The target is a MerR family transcriptional regulator from Succinatimonas.

Target sequence: MKIGELSAKTGCPVTRIRFYEQKGVMLKPKRGIGGQREYGDEDLTRLEFIMSCRVNGMKLECVKRFIEYVDKGKGTLWLYDRVNEYLKEVEIKRRQLDLVEDFLTRVKIRLQNELSDNCSKVLKDRFLKELTDSSKQEK

Starting binder sequence: SELEKKLEELMEEKKKIAAMLKKLADDGGDNDDAKEAKKFLRGNMQNVLFNMYLVRLRMRKEKEKKKKQ

This is the structural model for those sequences.
Amino acid sequence: MKIGELSAKTGCPVTRIRFYEQKGVMLKPKRGIGGQREYGDEDLTRLEFIMSCRVNGMKLECVKRFIEYVDKGKGTLWLYDRVNEYLKEVEIKRRQLDLVEDFLTRVKIRLQNELSDNCSKVLKDRFLKELTDSSKQEK
Amino acid sequence: SELEKKLEELMEEKKKIAAMLKKLADDGGDNDDAKEAKKFLRGNMQNVLFNMYLVRLRMRKEKEKKKKQ
């Protein structure tokens, strides 16, 4: 099938299919008569799997590494070991994201307090302005 | 033939999961039960598509082996 048909069957835009080929996630297709890209059922299934991984939140680099392990085809035990190694790397990245989340949460709390203090200052300034009839300093 | 039978079973399961996902989308629910059901079905779809890819890869390798013989 041609790239337009592959795109229609999967819902993946042609530009995204070409991007996946450029990144090595999709294999380079063989060329047919006239030099056009030609795809088979294996390419269709591979693309559908890649898209399901992306929909489920897997980063493209994660998908690429996993499918490269599968493509090497060294057997079930070898693939099992590679998956376990990748799961350890995923945990490290998750812990790093937890640290980023902790930092951003602390920043958020500090900014909320600053916003609350500014609101309190505005109310105090308005009260003082009502007492002194001087209202032009701060808003 | 054995691999072809497995592939047909997986294609049928893919079809069932796709229909369930479409029904969830058409119902438009965004409560926690609908979100959890969608997550579960998407996980099952990913597994089915992975297994389909493995079967097709094995089928290709068997064809290449026979061709060289």

All structures and binding outcomes here are predictions from modeled complexes of target and binder, not measurements.

The first round makes two edits to the binder, L57Y and K61R. With them in place, it is predicted to fall far short of the parent sequence, meaning the best design so far. Binder Leu57 rests against target Val70, while binder Lys61 only grazes target Asp71, Lys72 and Gly73. The variant has no reliable bound arrangement, so its contacts cannot be read. Tyrosine may be too bulky here, but either edit could be responsible, and neither is kept.

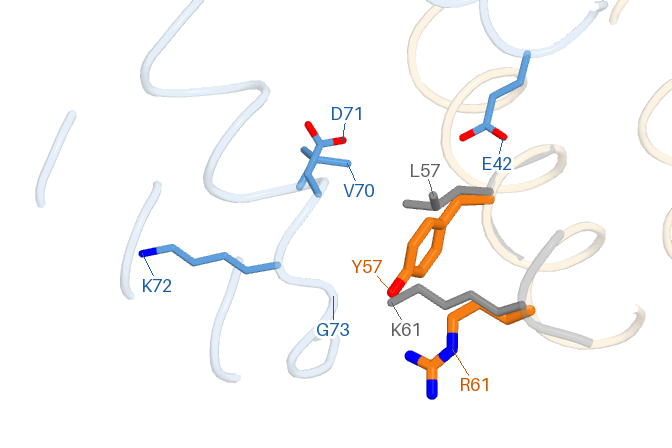
L57Y and K61R are laid onto the parent pose near target Val70, Asp71 and Lys72, with old side chains gray, new ones orange and target residues blue. Here and below, any dashes link polar atoms that lie close in one sampled model; the discussion ignores those that don't recur across predictions.

Introducing F50I and L57G is expected to lower binding sharply. Binder Phe50 sits against a hydrophobic patch formed by target Phe49, Phe66 and Val70. Isoleucine offers that patch less surface, while glycine removes the side chain at 57 and tends to loosen helices. Together these losses could explain why the variant finds no dependable pose. The parent sequence stays.

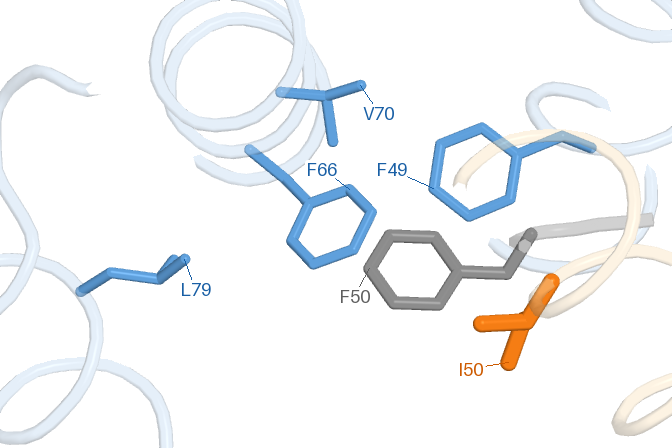
F50I is shown with target Phe49, Phe66, Val70 and Leu79.

Carrying K14R and L49F, the modeled complex appears far less stable than that of the parent sequence. Lys14, on the binder's first helix, forms a salt bridge with target Glu48, and Leu49, on its second, lies against target Glu48 and Phe49. The variant cannot be placed with confidence. Since arginine preserves the charge, crowding by the new ring is a plausible, though untested, cause. Both edits are dropped.

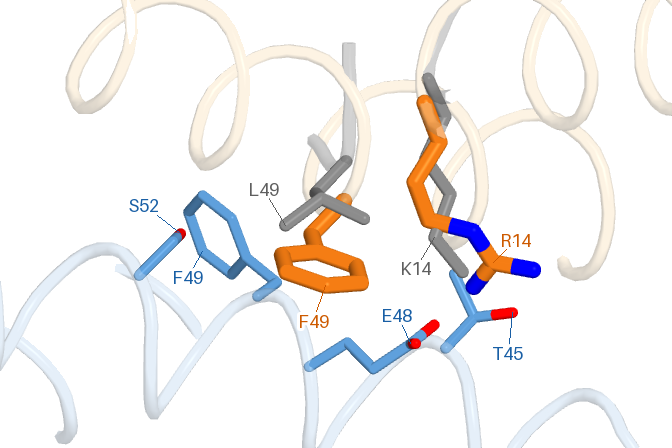
L49F and K14R are laid onto the parent pose beside target Thr45, Glu48, Phe49 and Ser52.

When Q46M and K63R are applied, predicted binding strengthens greatly. Binder Gln46 touches target Ser52 and Cys53 and hydrogen-bonds to target Asn56. Methionine gives up that bond but packs against all three and also reaches target Phe49. Elsewhere, binder Met52 settles against target Thr45. Position 63 has no lasting contact before or after, so added hydrophobic packing at 46 is the likelier explanation, although the edits are not tested separately. This variant becomes the parent sequence.

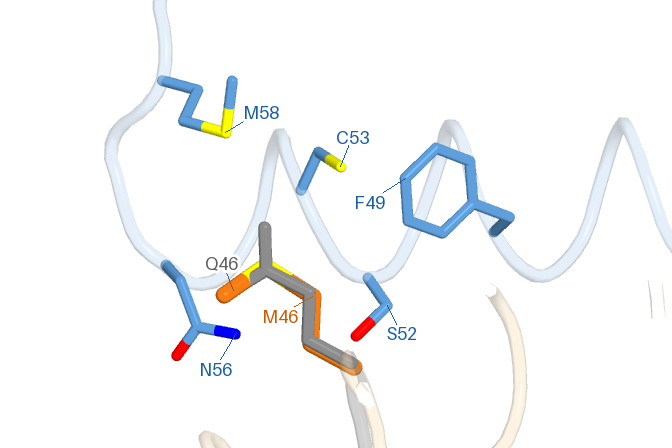
Q46M is shown among target Phe49, Ser52, Cys53 and Asn56.

For M45Q and M46T, the predicted outcome is about the same affinity. Binder position 45 only brushes target Ser52 with either side chain. At 46, threonine loses the packing against target Cys53 and Asn56, but keeps that against Phe49 and Ser52 and hydrogen-bonds to Ser52 and Asn56. Polar bonds may make up for its shorter reach. Both methionine and threonine touch target Phe49, which may be what glutamine lacks. The parent sequence is retained.

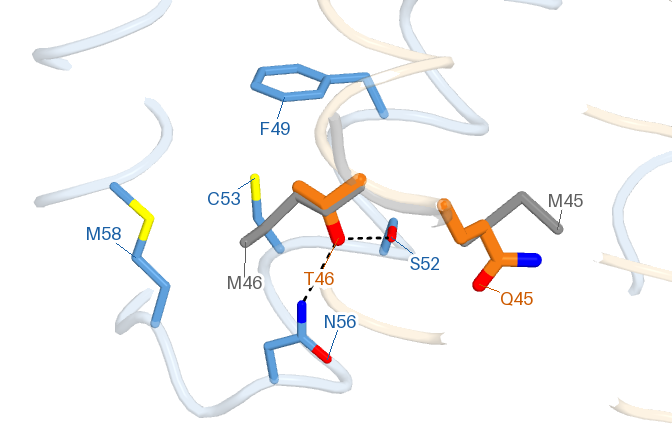
M46T and M45Q are shown with target Phe49, Ser52, Cys53 and Asn56.

With R56E and R60L in place, the binder is predicted to underperform the parent sequence by a wide margin. Binder Arg56 forms a salt bridge with target Asp41 and a hydrogen bond with target Thr45, while binder Arg60 pairs with target Glu42. The edits remove both positive charges and bring a negative one to this acidic patch, which probably explains why no convincing complex forms. Neither is carried forward.

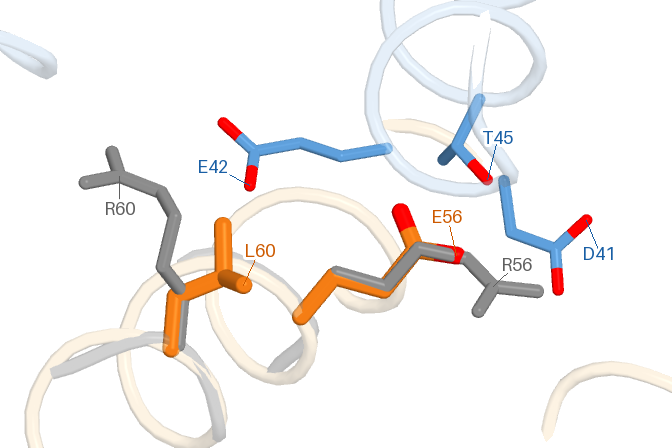
R56E and R60L are laid onto the parent pose at target Asp41, Glu42 and Thr45.

Introducing M52I and E64K is expected to lower binding. Binder residue 52 leans on target Thr45 as either methionine or isoleucine, and residue 64 stays clear of the target. Nearby, binder Tyr53 gains packing against Thr45, while binder Arg56 loses it and bonds to the backbone of target Asp41. These small exchanges do not clearly explain the loss. The edits are discarded.

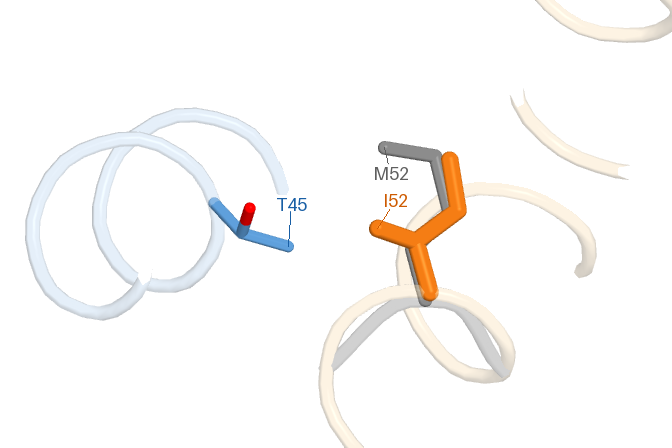
M52I is shown beside target Thr45.

Carrying M45R and R60Q, the computed complex appears much less stable. Binder Arg45 only skims target Ser52 and Val55, adding little over methionine. Neutral Gln60 loses the salt bridge and nearly all contact with target Glu42, and binder Met52 comes off target Thr45. Binder Arg63 pairs with Glu42 instead, but this substitute bridge apparently cannot offset the changes. The parent sequence stands.

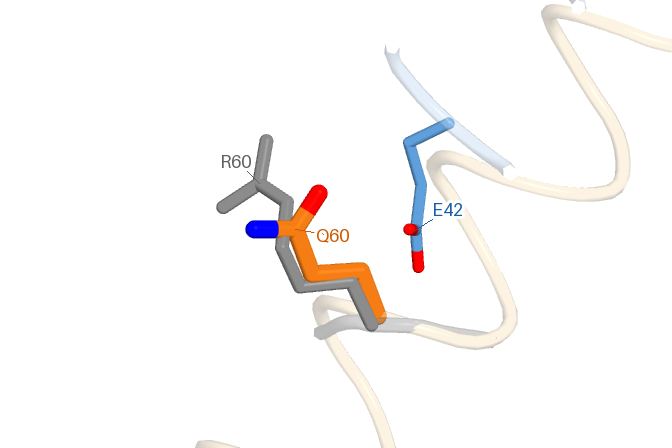
R60Q is shown beside target Glu42.

When R56H and L57H are applied, modeled binding weakens greatly. Binder His56 keeps arginine's packing against target Asp41, Glu42 and Thr45, and even the hydrogen bond to Thr45, but lacks the salt bridge to Asp41. Binder His57, like the leucine in the parent sequence, makes only glancing contact with target Glu42, Val70 and Asp71. Histidine is mostly neutral and fairly polar, so the cost may be lost charge at 56, lost hydrophobicity at 57, or both. Neither edit is kept.

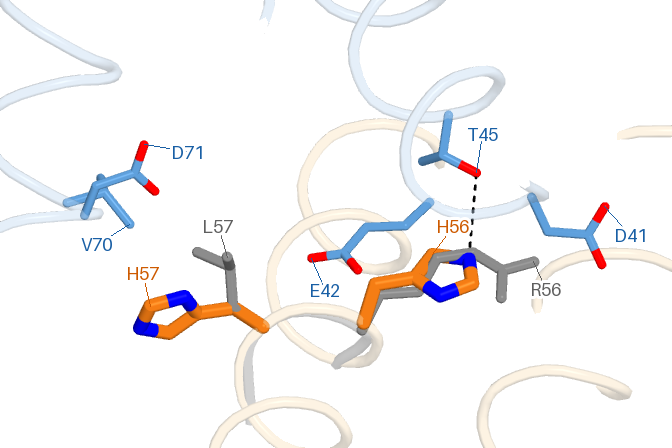
R56H and L57H are shown with target Asp41, Glu42, Thr45, Val70 and Asp71.

For E12A and L49H, the prediction is a loss of affinity. Binder position 12 makes no sustained contact in either form. His49 retains leucine's packing against target Glu48 and Phe49 and adds hydrogen bonds to target Ser52 and the Glu48 backbone, while binder Arg56 loses its bond to target Thr45. New hydrogen bonds may not repay the cost of taking a polar ring out of water. The parent sequence is unchanged.

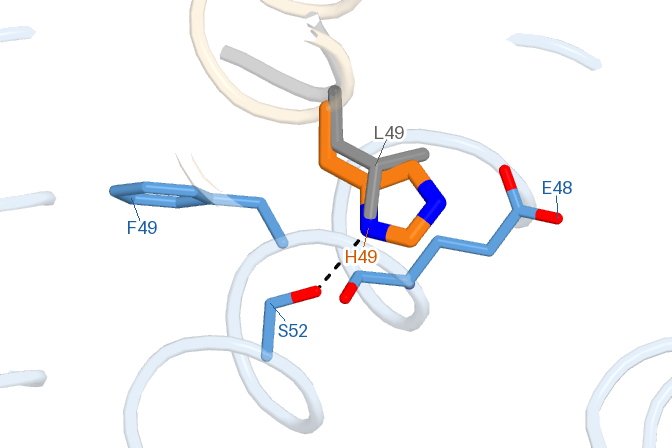
L49H is shown with target Glu48, Phe49 and Ser52.

With F50Q and Y53F in place, the binder is predicted to do far worse than the parent sequence. Binder Tyr53 lies against target Arg46, Ile67 and Val70 and hydrogen-bonds to Arg46 and Asp71. Phenylalanine lacks the hydroxyl for those bonds, and glutamine at 50 presents a polar amide to the target's hydrophobic patch. No trustworthy pose emerges, perhaps because two neighboring anchors are weakened at once. Both edits are set aside.

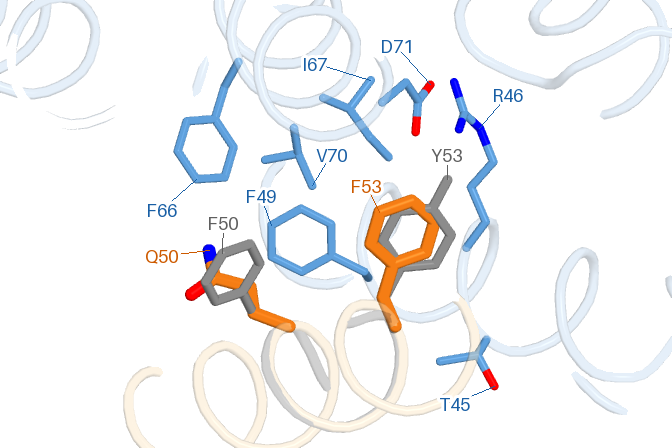
Y53F and F50Q are laid onto the parent pose among target Arg46, Phe49, Phe66, Val70 and Asp71.

Introducing L57M and R60A is expected to reduce binding. Binder Met57 packs against target Val70, which leucine only grazes, but Ala60 is too short to hold target Glu42 and has no charge to pair with it. Once again binder Arg63 takes over the salt bridge without rescuing the design, suggesting that this bridge is better made from position 60. The edits are not retained.

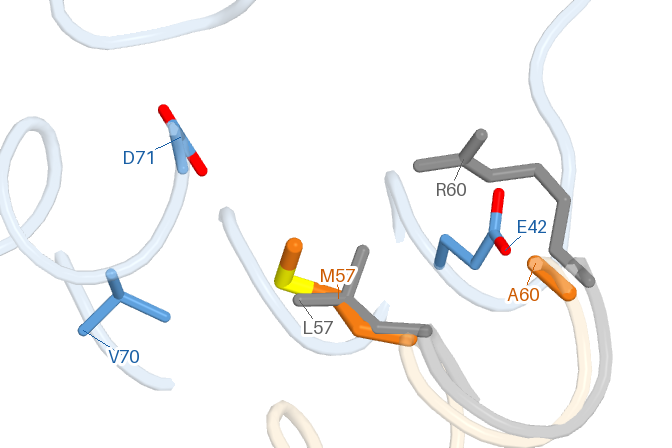
L57M and R60A are shown with target Glu42, Val70 and Asp71.

Carrying G43R and L57I, the modeled complex appears more stable than that of the parent sequence. Binder residue 43 still just brushes target Asn56, and Ile57 adds only target Gly73 to leucine's faint contacts. Elsewhere, binder Tyr53 gains packing against target Thr45, binder Met46 trades packing against target Ser52 for a backbone hydrogen bond, and binder Arg56 loses its salt bridge to target Asp41. The contacts offer no clear explanation, though replacing glycine may steady the helix. Both edits enter the parent sequence.

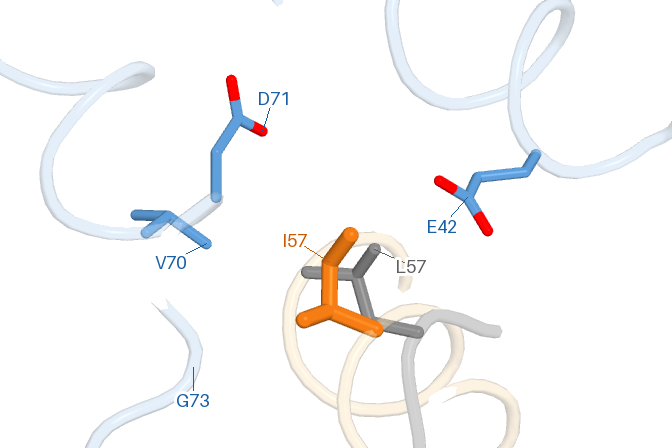
L57I is shown with target Glu42, Val70, Asp71 and Gly73.

When F50W and K61Q are applied, binding is predicted to weaken sharply. Binder Trp50 keeps phenylalanine's partners and adds target Tyr69, while Gln61 loses lysine's light touch on target Lys72 and Gly73. Binder Met46 and Tyr53 gain some packing, but binder Arg42 lets go of target Val55 and Asn56, and Met46 loses its backbone bond to target Ser52. The larger ring may fit locally at the expense of that end of the interface. Neither edit is adopted.

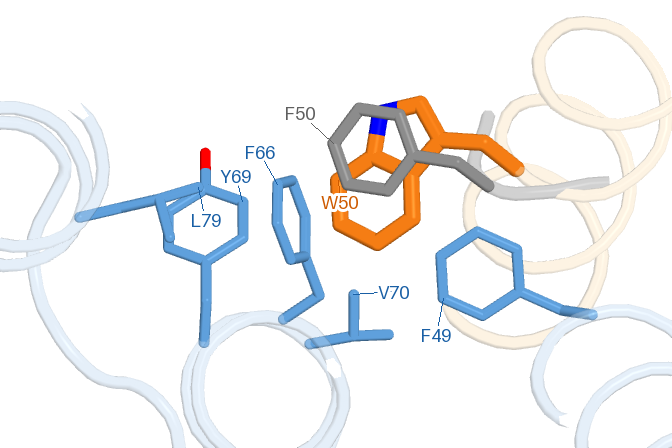
F50W is shown among target Phe49, Phe66, Tyr69 and Val70.

For K39A and K68A, the computed outcome is essentially no change in affinity. Binder residue 39 hardly reaches target Asn56 as lysine or alanine, and residue 68 has no persistent partner. Both lysines therefore seem dispensable to the interface, but removing them brings no clear benefit, and the parent sequence keeps them.

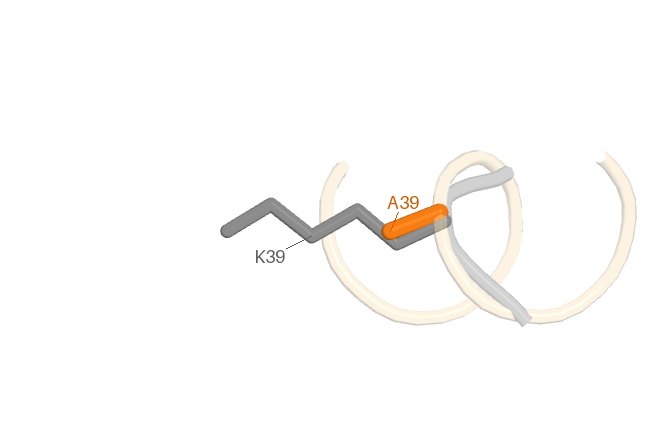
K39A is shown with no target residue close enough to draw.

With F50R and Y53F in place, the binder is expected to trail the parent sequence by a long way. Binder Arg50 still lies against target Phe49 and Phe66 but loses Val70, and brings a charge to a nonpolar surface. Binder Phe53 reaches those same target rings but lacks tyrosine's hydrogen bonds to target Arg46 and Asp71. The binder shifts, putting its Leu54 against target Val70 and its Arg60 near the like-charged target Arg46. Lost bonds and poorly placed charges probably both contribute. The edits are dropped.

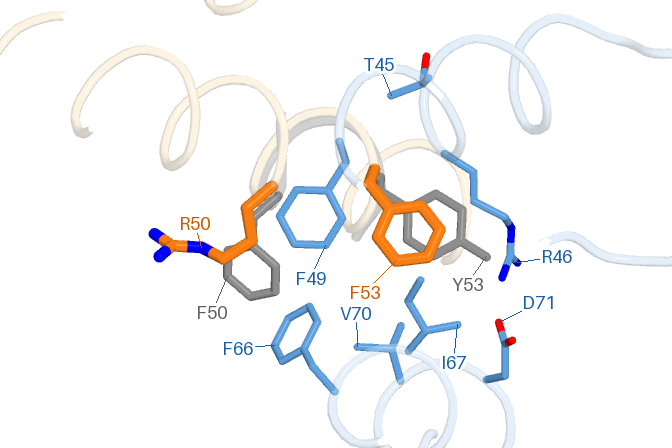
Y53F and F50R are shown with target Arg46, Phe49, Phe66, Val70 and Asp71.

Introducing M45A and R56L is predicted to lower binding severely. Binder Met45 scarcely meets target Ser52, whereas binder Arg56, even without its salt bridge, lies along target Asp41, Glu42 and Thr45 and hydrogen-bonds to Thr45. The variant has no well-defined pose. Leucine offers this polar patch neither charge nor a hydrogen bond, making it the stronger suspect. The parent sequence remains.

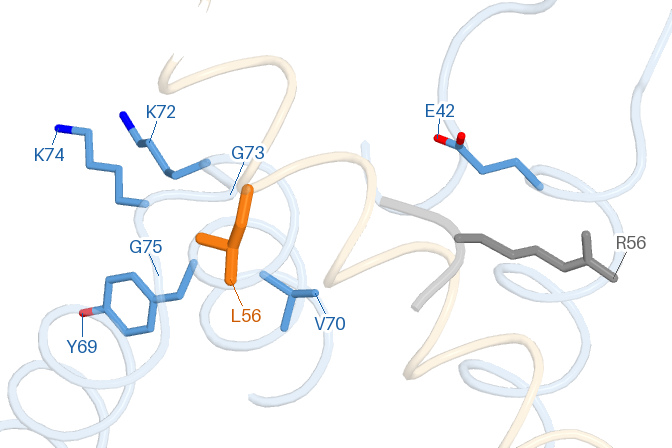
R56L is laid onto the parent pose, with target Glu42, Tyr69, Val70 and Lys72 among the residues drawn.

Carrying L54P and K61Q, the modeled complex appears far less stable. Binder Leu54 only skirts target Val70 and Leu79, and binder Lys61 is similarly peripheral, so little direct contact is at stake. Yet the variant cannot be positioned reliably. Proline lacks the backbone amide hydrogen that a helix needs, and probably distorts the one bearing most of the interface. Neither edit from this round is kept.

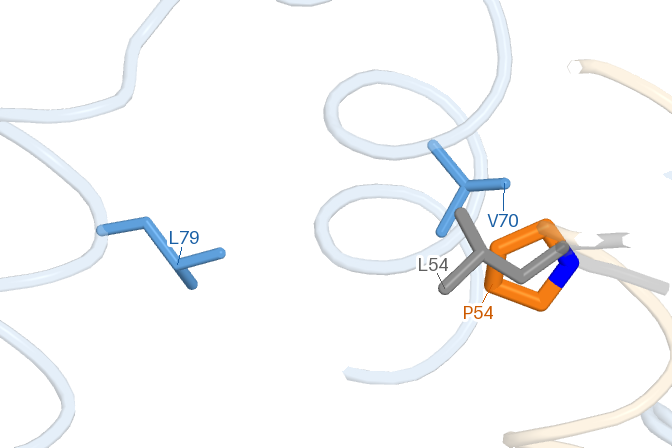
L54P is shown near target Val70 and Leu79.

The best design overall carries G43R, Q46M, L57I and K63R. It has a confidently modeled interface and is predicted to bind far better than the starting binder.

Final binder sequence: SELEKKLEELMEEKKKIAAMLKKLADDGGDNDDAKEAKKFLRRNMMNVLFNMYLVRIRMRKEREKKKKQ

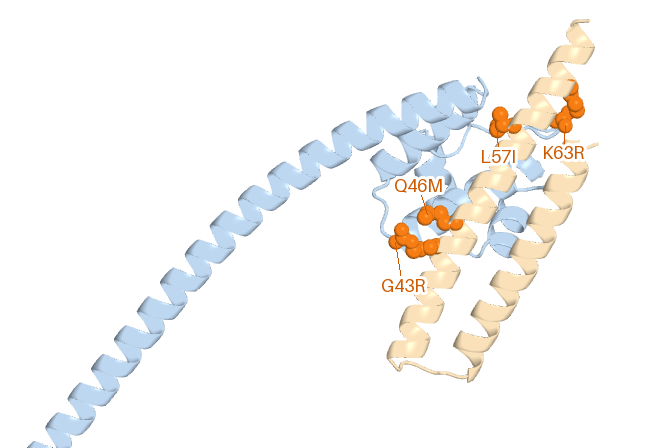
The whole final complex is shown with the target pale blue, the binder pale orange and the side chains that differ from the start as orange spheres.

For this target, the predictions favor an unbroken binder helix with a hydrophobic center. Binder Leu49 and Phe50 cover target Phe49, with Phe50 extending to target Phe66 and Val70. Position 46 does best with a side chain that also reaches Phe49: methionine, or threonine as tested alongside M45Q. Position 53 favors tyrosine, which combines ring packing with hydrogen bonds to target Arg46 and Asp71.

Around that center, the predictions favor arginine at binder positions 56 and 60, facing target Asp41 and Glu42. Supporting contacts run from binder Lys14 to target Glu48, binder Arg42 to target Val55 and Asn56, binder Met52 to target Thr45, and binder Arg58 to target Thr76. Binder Arg43 and Ile57 are favored as a pair despite making little direct contact.

Because every round pairs its edits, blame for any single one is an inference. Still, the predictions argue against resizing Phe50 or making it polar, putting rings at 49 or 57, removing the Tyr53 hydroxyl, giving up the positive charge at 56 or 60, and introducing proline or glycine into the binding helix.